# Designing a minibinder against dephospho-CoA kinase

The target is dephospho-CoA kinase from an unclassified Candidatus Epulonipiscium.

Target sequence: MKILGIVGGIGAGKSTVTDIFEKNFDIHVINTDKIGHEVLLKTGKAYDMIIAEFGTAILDDDGEIIREKLANIVFCDEEKLKNLNSIMHPCIYEIVVERIKQATNEYVLIEAALLIESGFYKLADIIIGVYADEDLRIQRIMNRNNYTYEQAKDRINAQLKWKDLRDMVDIVIDNSNDIEFTTTQVIASL

Starting binder: MIRRLRRRFRFSLRRAAGFINPEAVEKLEEFVSRLLREIEDGGFEDVVDEIISMLDLIEIFAN

This is the structural model for those sequences.
Amino acid sequence: MKILGIVGGIGAGKSTVTDIFEKNFDIHVINTDKIGHEVLLKTGKAYDMIIAEFGTAILDDDGEIIREKLANIVFCDEEKLKNLNSIMHPCIYEIVVERIKQATNEYVLIEAALLIESGFYKLADIIIGVYADEDLRIQRIMNRNNYTYEQAKDRINAQLKWKDLRDMVDIVIDNSNDIEFTTTQVIASL
Amino acid sequence: MIRRLRRRFRFSLRRAAGFINPEAVEKLEEFVSRLLREIEDGGFEDVVDEIISMLDLIEIFAN
């Protein structure tokens, strides 16, 4: 079993490439944002610790954490935000490791918004980088989100640049052309 | 890269405004702006890690 990490800037088409990988290989996908939601559930790994720290005022009538209430408490209080981080990240990491151990697929693919910055990339055997020409990314963002050129460019510039990211990437998928071209690269990559 | 962190935070702050109240948005902006100045003044890796953790939480709550 090989563990894949996938990175790609906004407008590069990371979700498209992920879908192509899933269709052509035996892959179990682990999404860290979804795990973040799971640990907050009444049955979740972080629940008891969060209630102990923040009290019951954040709960609905069924005892589930209301994410908006928790967010409003922690994002306006530096110490509380640090405390929530110290609970959440270890819980998410433990579940990711556990799911990797339980997977029986040929591949596991880790999806995370901040794969490199959060350190989750260290779990991966292979880092897949999704590339697209900057002008194409800008147009995709403008069309998708009704952004101006400058707004789209600001979003791209908020992320790691491809030249800084490339040294950490083992496989490059160029999504600057049609889906057939992208698919051919994906099939040949593994 | 302080400039990249500023831009990433500005984007994340706009996302956060969709799920926290205006007072929380203002305090979050104030907090991160202070952390960014600490980095400019010769800050430490721990401060960078703190900002990254905060951005990750914003992504979790926004999705």

All structures and binding effects here are computed predictions, which only experiments could confirm.

1. What does Arg4→Ser do in the binder's first helix? Result: By the model, the variant is about as likely to bind as the starting design, which remains the baseline. A long, positive side chain becomes small and neutral, but neither design has a reliable placement on the target, so there are no contacts to compare.

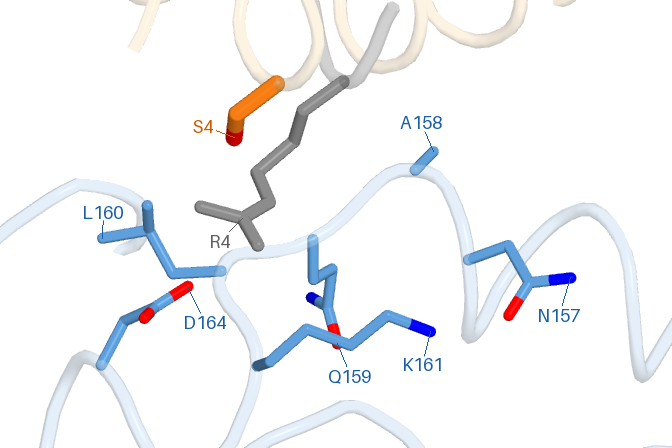
Arg4→Ser near target residues Asn157 to Lys161, with the old side chain gray, the new one orange and the target's residues blue. Each close-up shows one of several predicted models, with close polar atoms joined by dashes; some don't hold up in repeat predictions, and the text doesn't count them.

2. How about Leu28→Ala in helix 2, with Glu50→Asn and Asp56→Pro in helix 3? Result: The model finds this variant less likely to bind. Its position on the target is still uncertain. Proline cannot donate a backbone hydrogen bond and may disrupt helix 3, though any of the swaps could contribute.

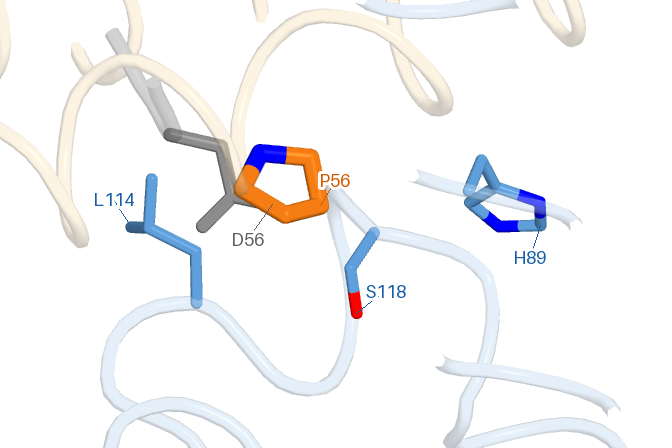
Asp56→Pro with the target's His89, Leu114 and Ser118.

3. What happens with Glu50→Arg and Ile58→Pro, both in helix 3? Result: Binding becomes less likely, by the model. No dependable contacts emerge to explain it. A proline inside the helix is a plausible cause, but its effect cannot be separated from the charge reversal at position 50.

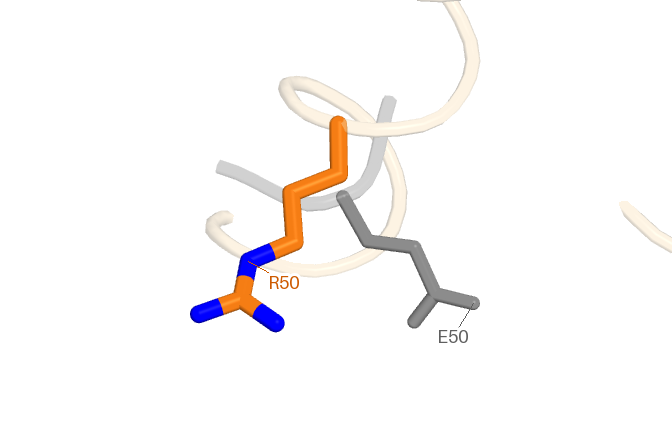
Glu50→Arg, with the old binder laid onto the new pose and no target residue close enough to draw.

4. And Leu57→Ser alone, in the same helix? Result: This variant is predicted to be less likely to bind, so the starting design stays. Neither docks convincingly. Serine gives up leucine's hydrophobic surface and is a poorer helix former, and either loss could matter.

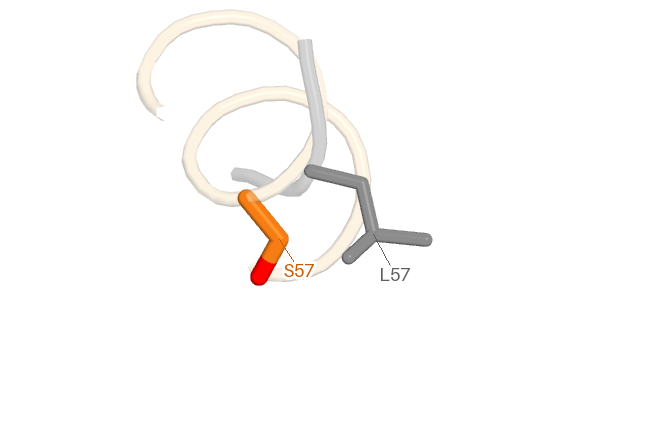
Leu57→Ser, with the old binder laid onto the new pose and no target residue within drawing range.

5. What comes of one swap per helix: Phe11→Leu, Lys27→Arg and Asp56→Tyr? Result: The modelled likelihood of binding is essentially unchanged, and the swaps are not kept. The variant does settle into a defined position. Leu11 rests against the target's Arg155 and Arg27 against its Cys76, while Tyr56 hydrogen-bonds to its Thr32 and touches Leu114 and Phe120. Why these contacts bring no overall gain is unclear.

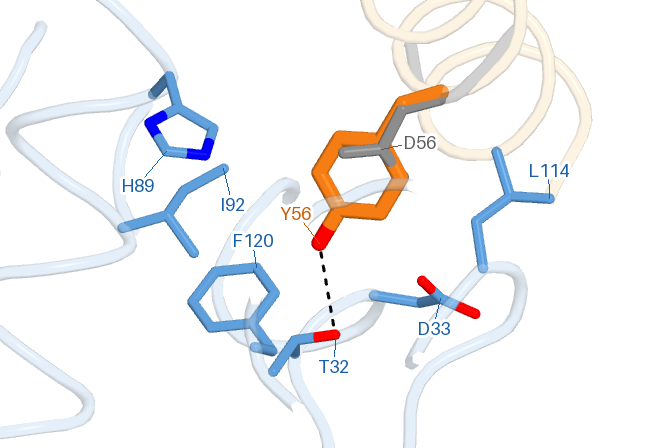
Asp56→Tyr among target residues including Thr32, His89, Leu114 and Phe120.

6. How does the binder fare with Arg8→Ile in helix 1, Phe19→Ile in the following loop and Phe61→Trp in helix 3? Result: It is less likely to bind, by the model. The swaps remove a charge and reshape two hydrophobic side chains, but with no trustworthy pose before or after, contacts offer no explanation.

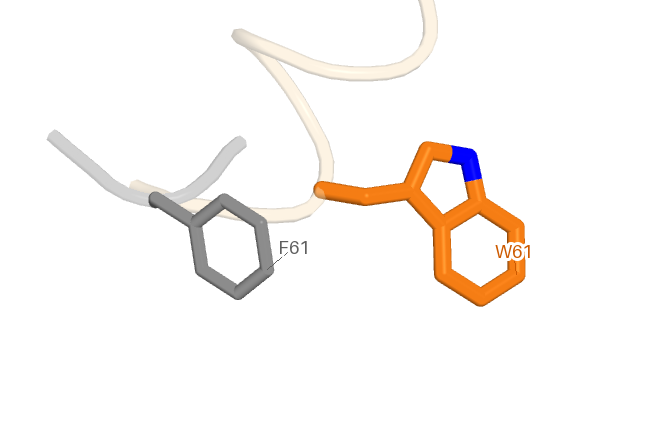
Phe61→Trp, with the old binder laid onto the new pose and no target residue near enough to show.

7. What about Ile20→Leu in that loop and Phe31→Tyr in helix 2? Result: The model rates this pair more likely to bind, and it becomes the baseline. The binder now has a well-defined position, with Leu20 against the target's Ala71, Asn72 and Phe75, and Tyr31 against its Glu78 and Leu81. Leucine branches farther from the backbone than isoleucine and may fit better, while tyrosine's hydroxyl could suit a partly polar patch. Neither swap is tested alone.

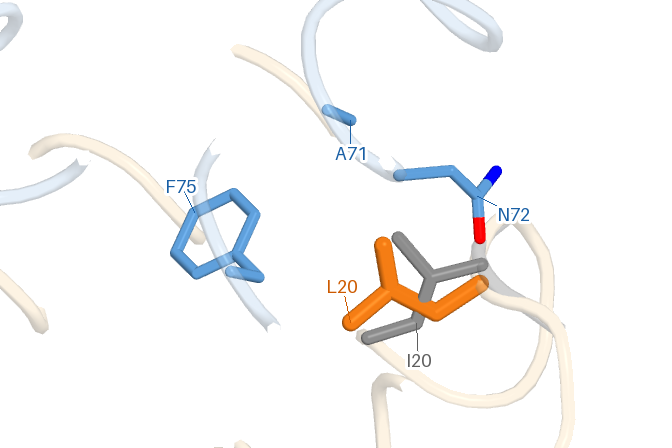
Ile20→Leu beside the target's Ala71, Asn72 and Phe75.

8. What follows from Leu20→Tyr in the loop and Leu28→Ala in helix 2? Result: The variant is far less likely to bind, by the model. Both baseline leucines lie against the target's Phe75, and without them the placement becomes uncertain. Tyrosine may be too bulky for its spot, or alanine too short to reach the ring.

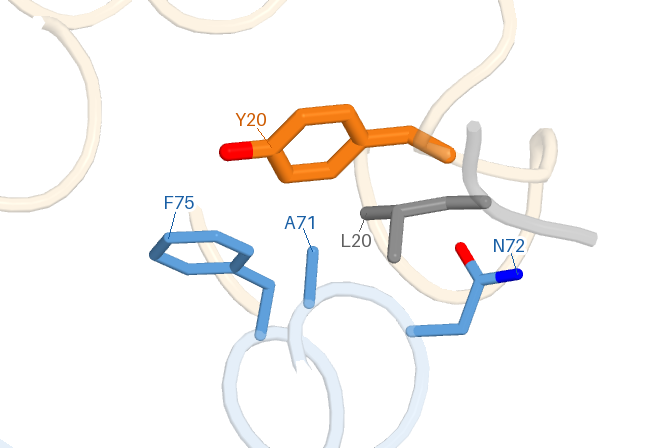
Leu20→Tyr with the target's Ala71, Asn72 and Phe75.

9. How do Ile52→Lys and Leu57→Val play out in helix 3? Result: The predicted chance of binding falls sharply. Ile52 had rested on the target's Glu117, and Leu57 on its Leu84, Asn85 and Met88, but the variant has no reliable pose. Lysine might be expected to pair with the glutamate, yet no such pairing is established. Valine may be too short for the hydrophobic patch, consistent with the earlier setback with serine.

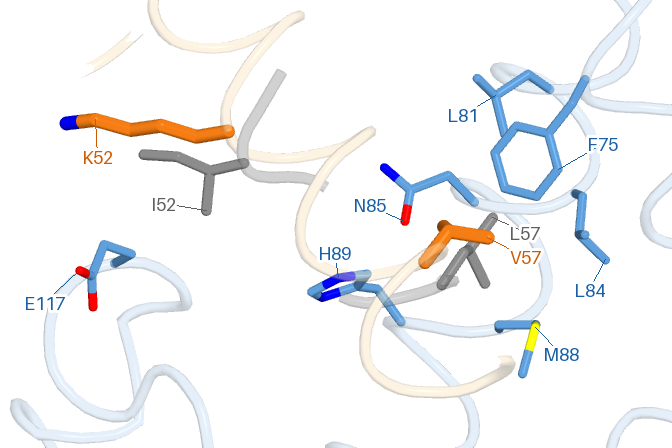
Leu57→Val and Ile52→Lys, with target residues including Leu84, Asn85, Met88 and Glu117.

10. What if Arg7→Ser in helix 1 joins Leu28→Ile and Arg34→Leu in helix 2? Result: The model makes this design less likely to bind, and the baseline holds. There, Arg7 touches the target's Asn157 and Ala158, Leu28 meets its Phe75, and Arg34 forms a salt bridge with its Glu78. The variant no longer docks with confidence. Leucine cannot make that salt bridge, which may be part of the cost.

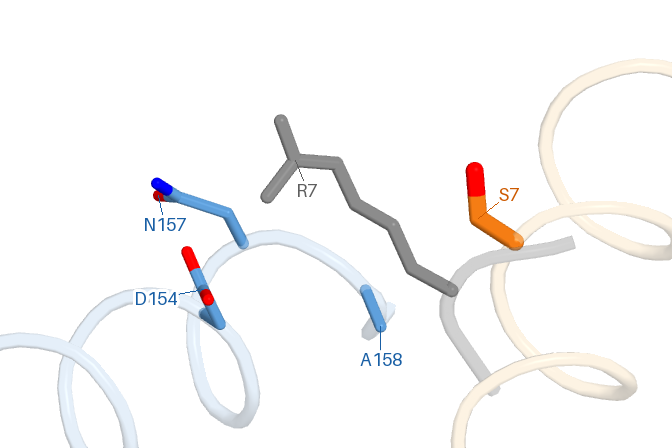
Arg7→Ser near the target's Asp154, Asn157 and Ala158.

11. Where do Arg3→Lys in helix 1, Asn21→Thr in the loop and Asp56→Met in helix 3 lead? Result: By the model, the variant is much more likely to bind, and all three swaps carry forward. Position 3 has no steady contact either way, and Thr21 preserves the hydrogen bonds to the target's Asn72. Met56 keeps contact with the target's His89 and Leu114 and adds Ser118. Elsewhere, binder Ser53 gains the target's Asn85, while binder Phe19 leaves its Phe75. Replacing a charge beside Leu114 with a flexible, nonpolar chain is an appealing explanation, but the swap is not isolated.

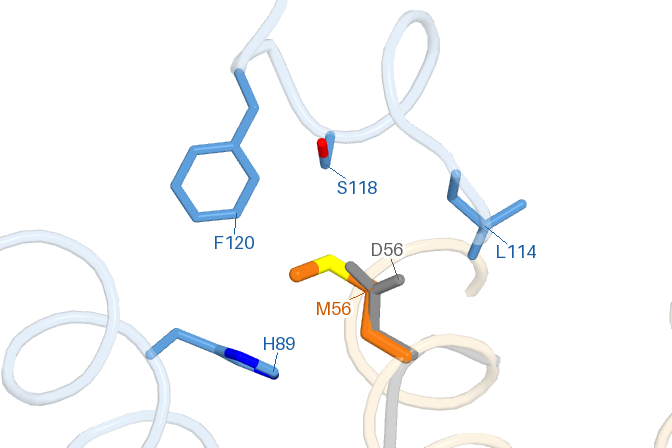
Asp56→Met with the target's His89, Leu114, Ser118 and Phe120.

12. What is the effect of Lys27→Phe in helix 2? Result: Binding is more likely, the model says, making this the new baseline. Lysine touched only the target's Cys76, whereas phenylalanine spans Phe75, Cys76, Asp77 and Glu78. Binder Thr21 now nestles against the target's Asn72 and binder Ala24 against its Phe75, although Leu20 loses touch with Ala71 and Asn72. This lone swap earns the credit, probably because a broad ring covers the surface better than a thin, charged chain.

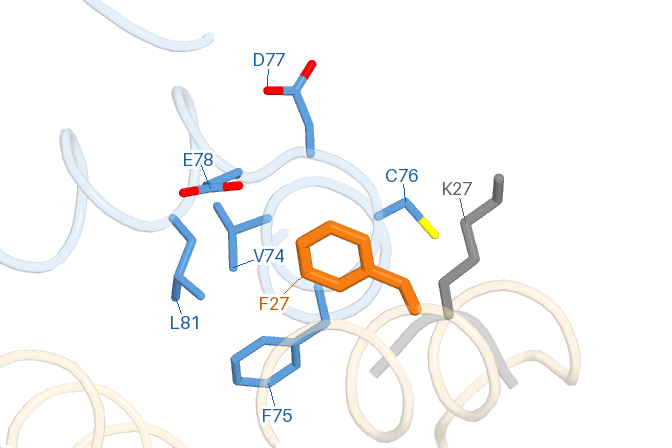
Lys27→Phe beside target residues Val74 to Glu78 and Leu81.

13. What do Phe27→Leu in helix 2 and Phe61→Glu in helix 3 bring? Result: The variant is far less likely to bind, by the model. The dependable pose disappears, and with it the contacts of both rings. Phe61 had sat among the target's Arg67, Leu70, Ala71, Phe75 and Leu84. A glutamate would probably be costly in that mostly nonpolar pocket, even with an arginine nearby, and the smaller Leu27 may add to the loss.

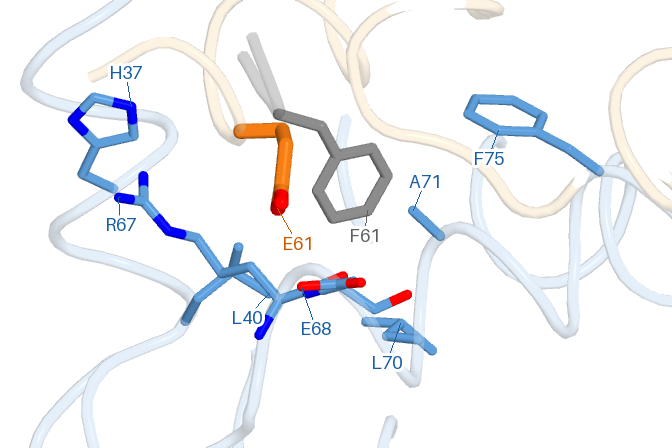
Phe61→Glu near the target's Arg67, Leu70, Ala71 and Phe75, with the variant laid onto the earlier design's pose.

14. How about Arg4→His in helix 1, with Phe44→Ser in the loop before helix 3? Result: The model judges this variant more likely to bind, and both swaps enter the baseline. His4 keeps arginine's contact with the target's Leu160 and also touches and hydrogen-bonds to its Glu117. Position 44 has no steady target contact before or after. The new hydrogen bond may explain the gain, though Ser44 could help through the binder's own fold.

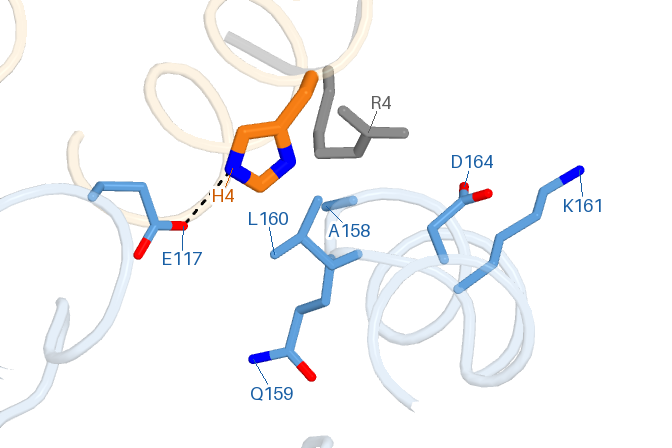
Arg4→His with target residues including Glu117, Leu160 and Lys161.

15. What does Asp46→Glu do in helix 3? Result: The predicted likelihood of binding stays about level, and Asp46 remains. The swap lengthens the side chain while keeping its charge, and neither version engages the target steadily, which fits the neutral outcome.

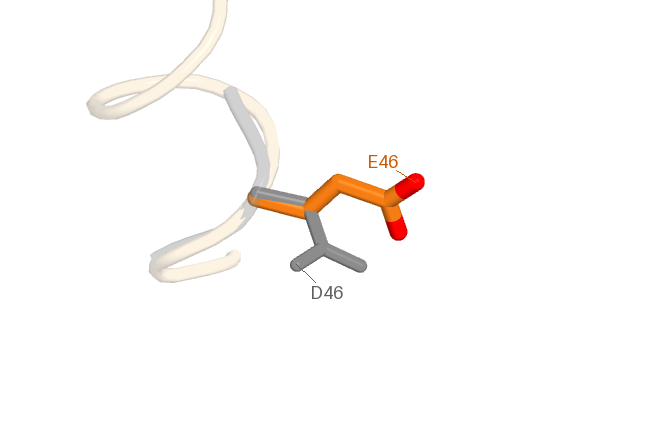
Asp46→Glu, with no target residue close enough to draw.

16. What happens with Leu28→Ile in helix 2, plus Ile52→Val and Glu59→Asn in helix 3? Result: By the model, binding is much less likely. Ile28 still meets the target's Phe75, Val52 adds its Ser118 to the Glu117 contact, and Asn59 only grazes Ala113 and Leu114, where Glu59 had rested on Ala113. Binder His4 gains a hydrogen bond to the backbone of target Leu160 and binder Leu20 regains Ala71, but binder Arg15 nears the target's like-charged Arg155. These shifts hardly explain so large a drop. All three new residues are weaker helix formers, which might contribute.

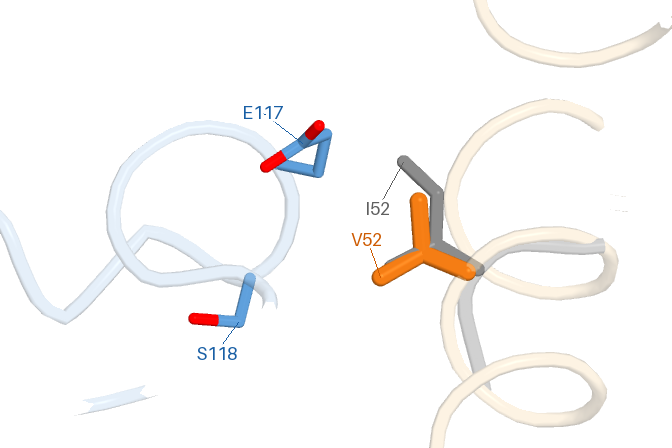
Ile52→Val beside the target's Glu117 and Ser118.

17. And Phe11→Met in helix 1, with Val48→Phe and Glu59→Asn in helix 3? Result: This combination is less likely to bind, by the model. Met11 keeps phenylalanine's contacts with the target's Arg155 and Ala158. Phe48 just brushes its Glu117, where valine had no steady contact, and Asn59 again sits loosely by Ala113 and Leu114. Binder Arg8 gains a salt bridge to the target's Glu117 and Ile52 reaches its Ser118, but binder Met54 loses Leu81. Looser helix 3 packing may outweigh the gains.

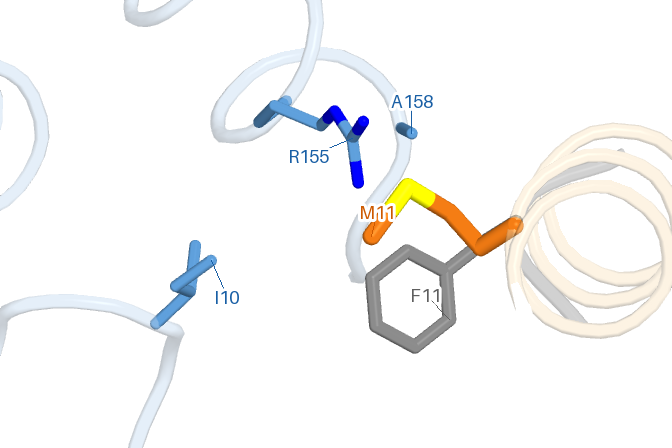
Phe11→Met with the target's Ile10, Arg155 and Ala158.

18. What comes of Val25→Leu in helix 2 together with Val48→Phe in helix 3? Result: The model finds the variant less likely to bind, leaving the baseline in place. Position 25 makes no steady contact in either form, and Phe48 again only skims the target's Glu117. Binder Leu20 regains the target's Ala71 and Asn72, and binder Glu50 moves away from its like-charged Glu78. However, His4 stops packing against Glu117, and binder Arg15 approaches the target's Arg155. The added bulk may nudge the helices without covering much target surface.

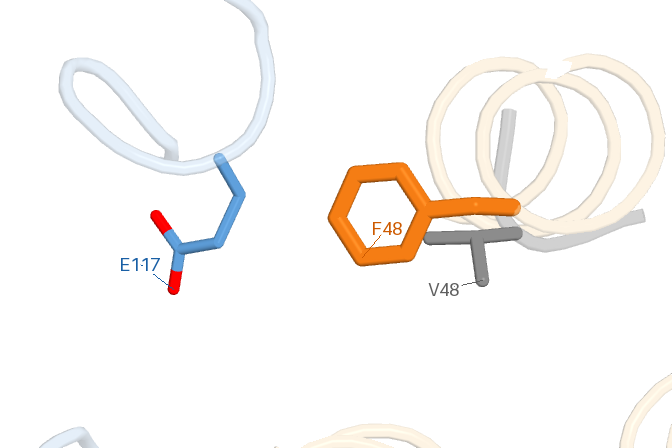
Val48→Phe near the target's Glu117.

The best design overall is variant 14, predicted to be far more likely to bind than the start. It carries Arg3→Lys, Arg4→His, Ile20→Leu, Asn21→Thr, Lys27→Phe, Phe31→Tyr, Phe44→Ser and Asp56→Met.

Final binder: MIKHLRRRFRFSLRRAAGFLTPEAVEFLEEYVSRLLREIEDGGSEDVVDEIISMLMLIEIFAN

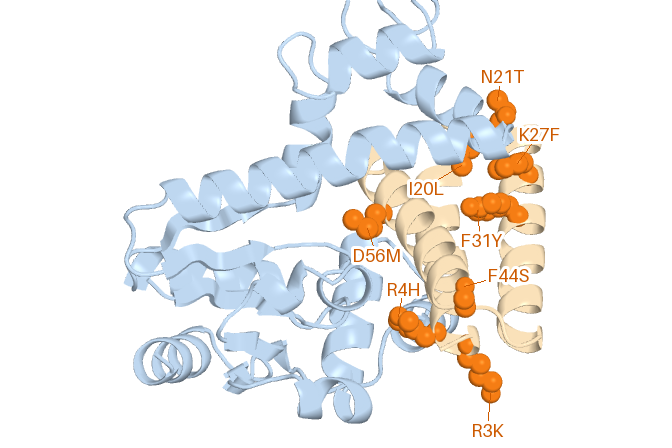
The final complex, with the target pale blue, the binder pale orange and side chains that differ from the start as orange spheres.

The predictions favor hydrophobic cover around the target's Phe75, supplied by binder Leu20, Ala24, Phe27, Leu28, Ile58 and Phe61. The ring at position 27 has the clearest support, since it was introduced alone. Along helix 3, they favor a full-length leucine at 57 against the target's Leu84 and Met88, and a nonpolar chain such as methionine at 56 beside its Leu114.

Polar partners complete the modelled interface: binder Thr21 with the target's Asn72, Tyr31 and Arg34 by its Glu78, and His4 with its Glu117. The predictions lean against prolines in helix 3, smaller side chains at 28, 52 or 57, a charge at 61 and extra bulk at 48, although most of these were tested only alongside other swaps.